# Fitting a minibinder to a helical face of Endonuclease III

A tyrosine marked one end of the binding site on Endonuclease III from Bacillales, where it met aromatic side chains of a 66-residue minibinder. Beyond it stretched a largely helical surface of mixed aromatic, polar and charged residues.

Target sequence: MDKYRLIELLNNCTELFHKTNSLYQETVNNPKNPSPIVSVYLSEIYTLSEKAKLFLAMNEELAHYEITSLFNFWNDVYFELKEVIGQRDRNTSWLYSKFENYKRQHEIVERMLKDQIQQLN

Starting binder: MTREARALASFRDFLSQALAFMRRGGKSPEKARRYAERIERIFKSDGDYSPEMARVFDAFLREVDQ

That tyrosine was the target's Y65, and the binder approached the site with helices 1 and 2. Each candidate carried a mutation of the working design, the best binder found up to that point, and was compared with it. Every structure and binding outcome described here was predicted by computation, not measured.

## Helix 2 beside the target's Y65

The first candidate carried Y35→F in helix 2, where the tyrosine had rested against the target's Y65 and S69 and hydrogen-bonded to the serine. The mutation was expected to help and entered the working design. F35 kept both neighbours and added the target's E66. Elsewhere, binder A18 met target Y65 and binder D13 bonded to target N72, while binder S10 lost its bond to target D76. The ring apparently mattered more than its hydroxyl.

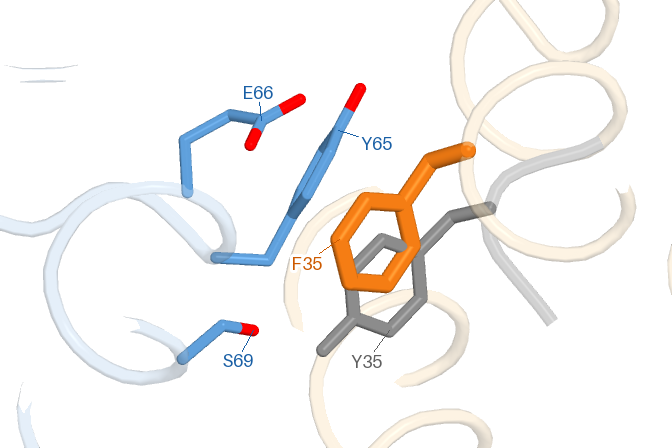
Y35→F beside the target's Y65, E66 and S69, with the old side chain gray, the new one orange and target residues blue. The close-ups each come from a single predicted structure, whose polar contacts are dashed; a bond that most other predictions lack is treated as absent in the text.

## Around the helical bundle

R3→F, in helix 1, replaced an arginine that formed salt bridges with the target's E80 and D89 and lay against W94. This was expected to hurt. The binder adopted a different pose, with F3 against the target's P36, I37 and V40, perhaps because an uncharged ring could not anchor it at the acidic patch.

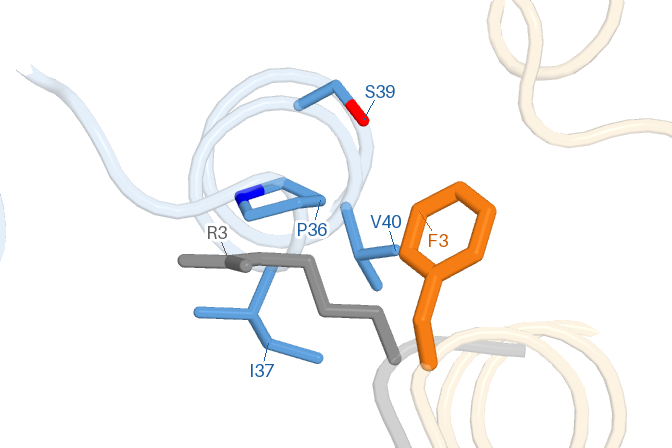
R3→F near the target's P36, I37 and V40, with the old binder laid onto the new pose.

In helix 2, I42→L altered a side chain touching the target's F73. The prediction was that it would hurt. Leucine still reached F73, so the contacts offered no explanation.

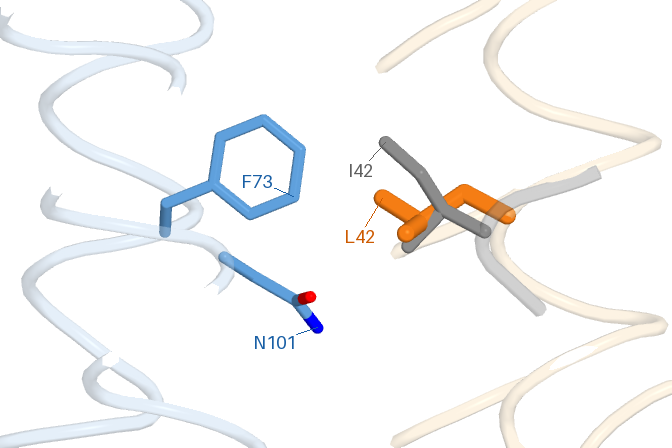
I42→L with the target's F73 and N101.

K31→A shortened a helix 2 lysine that only grazed the target's Y65. It was expected to hurt badly. Alanine grazed Y65 too, but binder A18 lost its contact with that ring. A small shift of the helices may have contributed, although the size of the penalty remained unexplained.

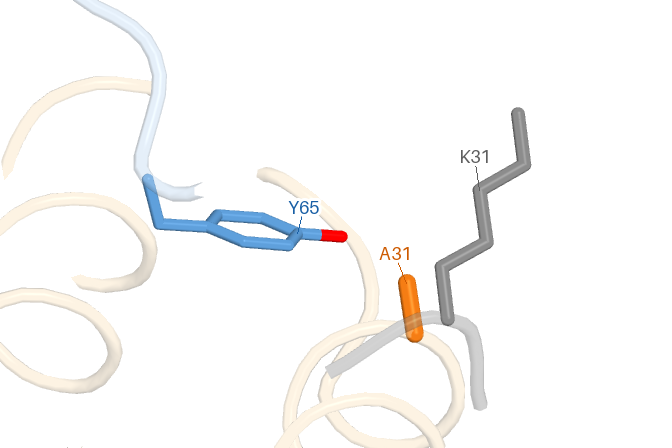
K31→A beside the target's Y65.

A59→E added a charge to helix 3, where alanine had made no lasting contact with the target. Predicted binding stayed about the same, and the mutation was not kept. Glutamate likewise found no partner.

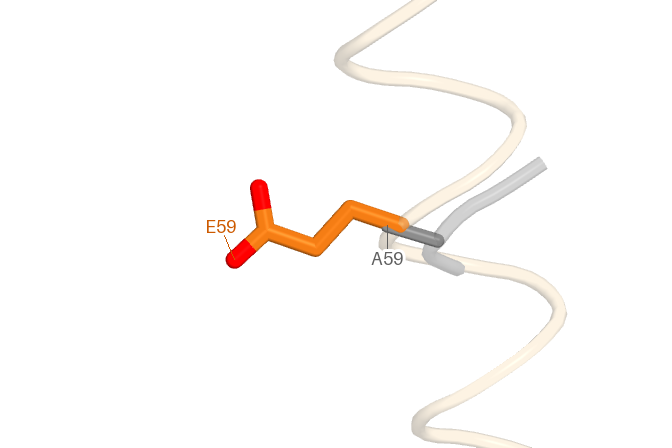
A59→E, with no target residue near enough to draw.

## The middle of helix 1

R6→K changed an arginine that paired with the target's D76 and leaned on F79. The exchange was expected to hurt. Lysine preserved both interactions, leaving the cause unclear, though arginine's flat, broad charged group may have suited them better.

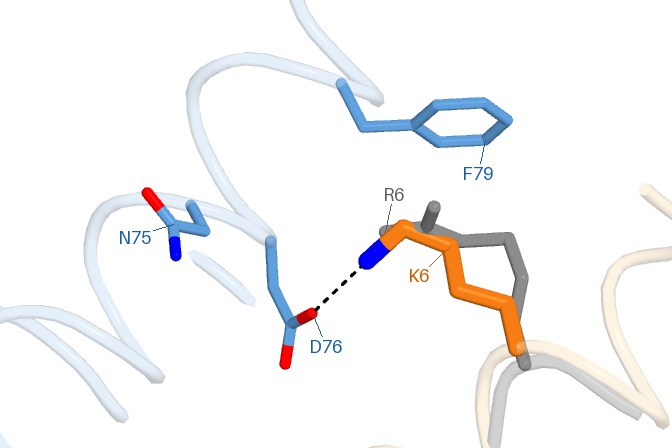
R6→K with the target's N75, D76 and F79.

F14→V removed a ring lying across the target's S69, N72 and F73. According to the prediction, this would hurt greatly. Valine kept S69 and N72, but both it and binder I39 were out of contact with F73. New contacts from binder Q17, K27 and I42 apparently could not offset the thinner packing there.

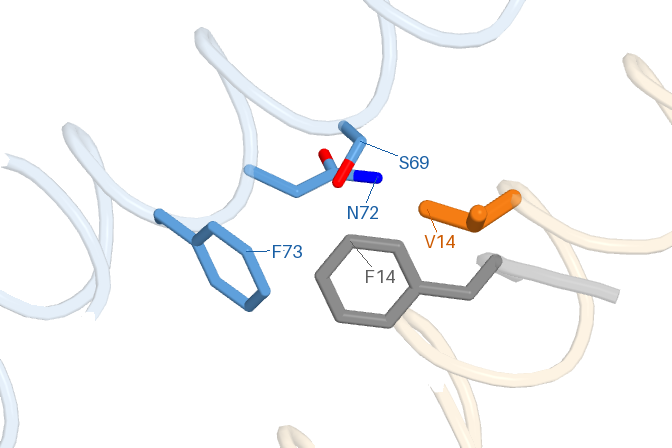
F14→V with the target's S69, N72 and F73.

## Helix 2 opposite the target's E66

R38→E reversed the charge of a residue that formed a salt bridge with the target's E66 and a hydrogen bond with Q105. It was expected to hurt severely. No reliable pose emerged, plausibly because glutamate repelled E66.

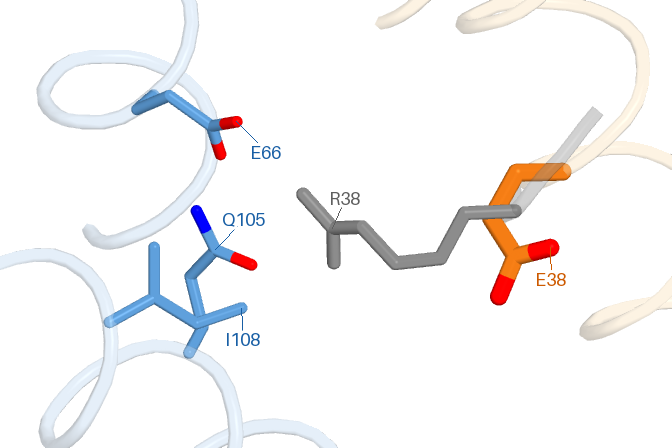
R38→E with the target's E66, Q105 and I108.

Another candidate, R38→Y, offered the arginine's partners a neutral ring with a hydroxyl. This too was expected to hurt badly. Y38 still bonded to the target's Q105, but the salt bridge was gone, binder F35 lost touch with E66, and helix 1 rearranged its contacts. Hydrogen bonding seemed a poor substitute for charge.

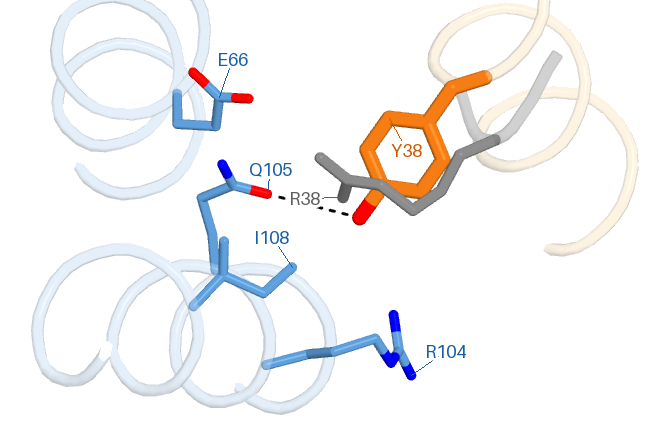
R38→Y with the target's E66, R104, Q105 and I108.

R38→L put a hydrocarbon side chain in place of the same arginine. The change was predicted to hurt greatly, and the binder could not be placed with confidence. All three replacements lacked a positive charge, which suggested that pairing with the target's E66 was central.

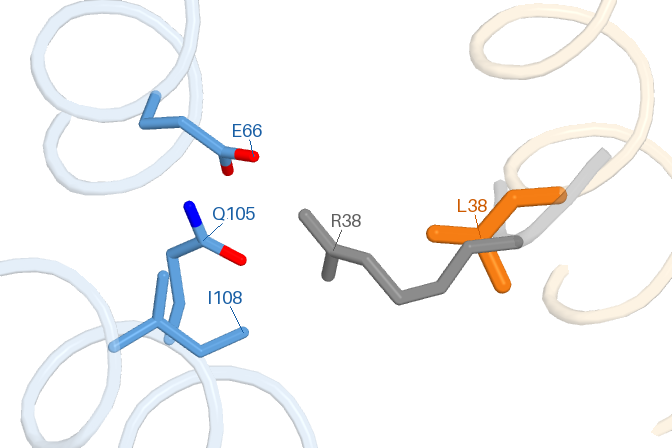
R38→L with the target's E66, Q105 and I108.

## Along the length of helix 1

R3→K exchanged the arginine beside the target's E80, D89 and W94 for another positive residue. It was expected to hurt. Lysine formed neither salt bridge and merely brushed W94, which also lost contact with binder D48. Since phenylalanine had also fared worse, the position probably needed arginine's reach and shape as well as its charge.

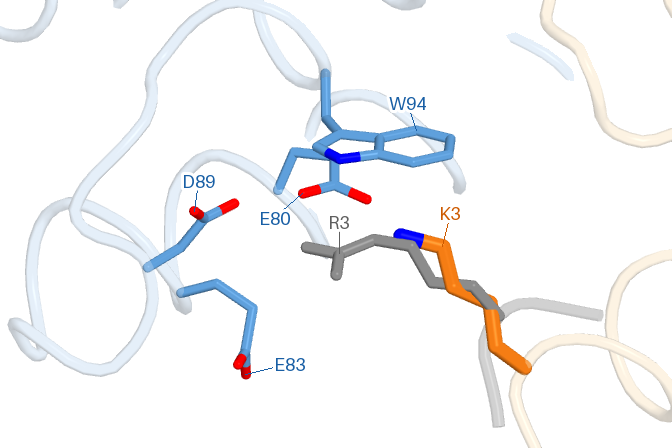
R3→K with the target's E80, E83, D89 and W94.

F14→Y added a hydroxyl to the ring covering the target's S69, N72 and F73. The expectation was that it would hurt. The contacts were unchanged and gave no reason, although burying a hydroxyl without a partner can be costly.

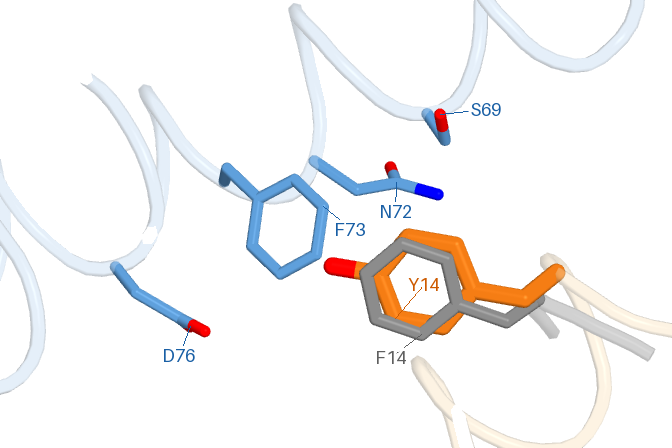
F14→Y with the target's S69, N72, F73 and D76.

A18→E replaced an alanine nestled against the target's Y65. This was expected to hurt severely. The candidate had no dependable pose, probably because a long, charged side chain fitted poorly where a methyl group had met a ring.

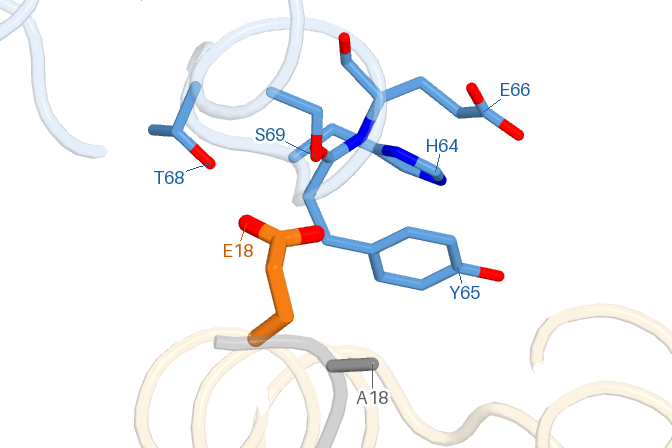
A18→E near the target's H64, Y65 and E66, with the variant laid onto the earlier design's pose.

F21→Y added a hydroxyl to a ring touching the target's H64 and Y65. Expected to help, it joined the working design. Y21 also reached the target's A63, and binder Q17 now touched T68 and hydrogen-bonded to N72 and the backbone of S69. Binder R3 lost its bridge to target D89. The gain may have come from helix 1 settling differently, since the new hydroxyl showed no hydrogen bond to the target.

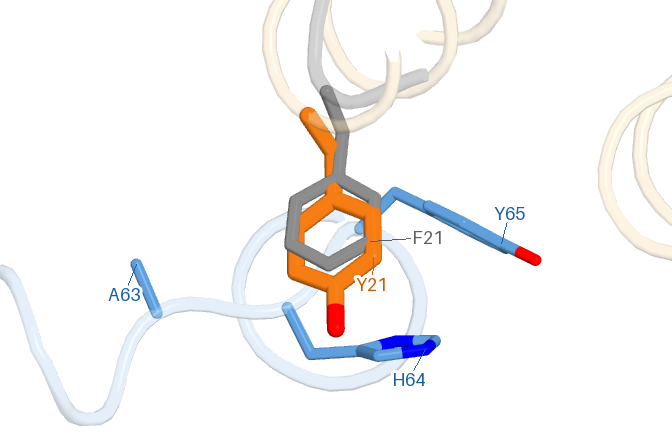
F21→Y with the target's A63, H64 and Y65.

## The two ends of helix 2

K27→G removed a side chain in the loop before helix 2 that had no persistent target contact. The mutation was expected to help and was carried forward. Glycine made no such contact either, so the interface did not explain the gain. Its backbone freedom may have eased the turn.

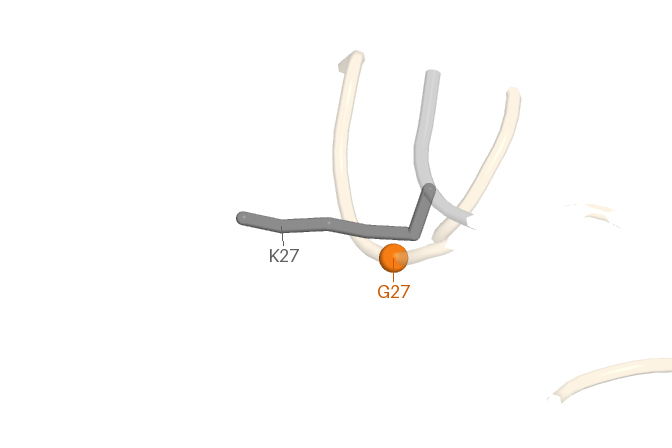
K27→G, with no target residue near enough to draw.

At the other end of the helix, D46→Y replaced an aspartate that hydrogen-bonded to the target's S97 and N101 and paired with K98. Little change in binding was predicted, and the working design kept aspartate. The pose, however, was different: Y46 touched the target's L42 and S43 and bonded to Y78. The result therefore did not show that the original site tolerated tyrosine.

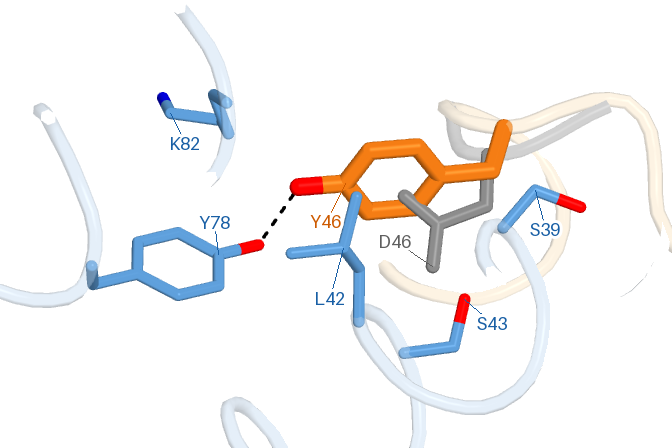
D46→Y near the target's L42, S43 and Y78, with the old binder laid onto the new pose.

## The centre of the interface

F14→I put a branched aliphatic side chain in place of the ring against the target's S69, N72 and F73. It was expected to help and was kept. I14 touched S69 and N72 but not F73. Binder R3 regained target D89, while binder Q17 lost its hydrogen bonds.

Valine had also given up F73, so that loss alone could not explain its penalty. The larger isoleucine may have filled the space better, and binder I39 stayed against F73. The two were tested in different working designs, however, so Y21 and G27 may also have mattered.

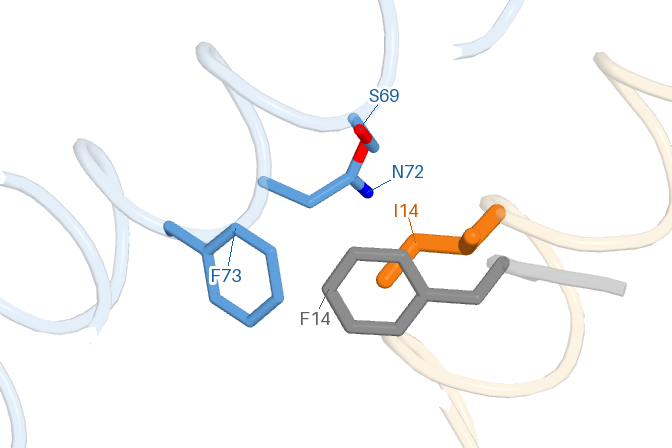
F14→I with the target's S69, N72 and F73.

## The whole interface

The best design combined Y35→F, F21→Y, K27→G and F14→I. Together they were expected to help greatly relative to the start, and the interface was predicted with confidence.

Final binder: MTREARALASFRDILSQALAYMRRGGGSPEKARRFAERIERIFKSDGDYSPEMARVFDAFLREVDQ

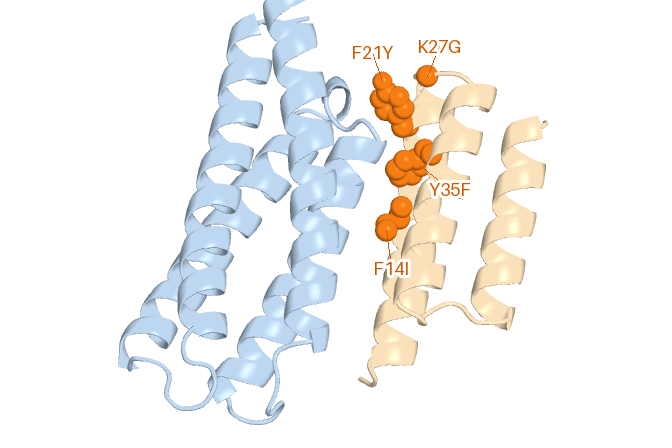
The final complex, with the target pale blue, the binder pale orange and the side chains that differ from the start as orange spheres.

Against this target, the predictions favored a hydrophobic centre flanked by matched charges. Around the target's Y65, they favored a small alanine at binder position 18, tyrosine at 21 and phenylalanine at 35. Isoleucine suited position 14 in the final setting, with binder I39 and I42 covering the target's F73. Arginine was preferred at binder positions 3, 6 and especially 38, facing the target's E80 and D89, D76, and E66 respectively. Binder D46 and D48 met the target's K98, while binder G27 and K31 were favored despite little direct contact.

The predictions argued most strongly against replacing the binder's R38 or placing glutamate at 18, valine at 14 or alanine at 31. They also disfavored phenylalanine at 3 and several seemingly conservative exchanges: lysine at 3 or 6, tyrosine at 14 and leucine at 42.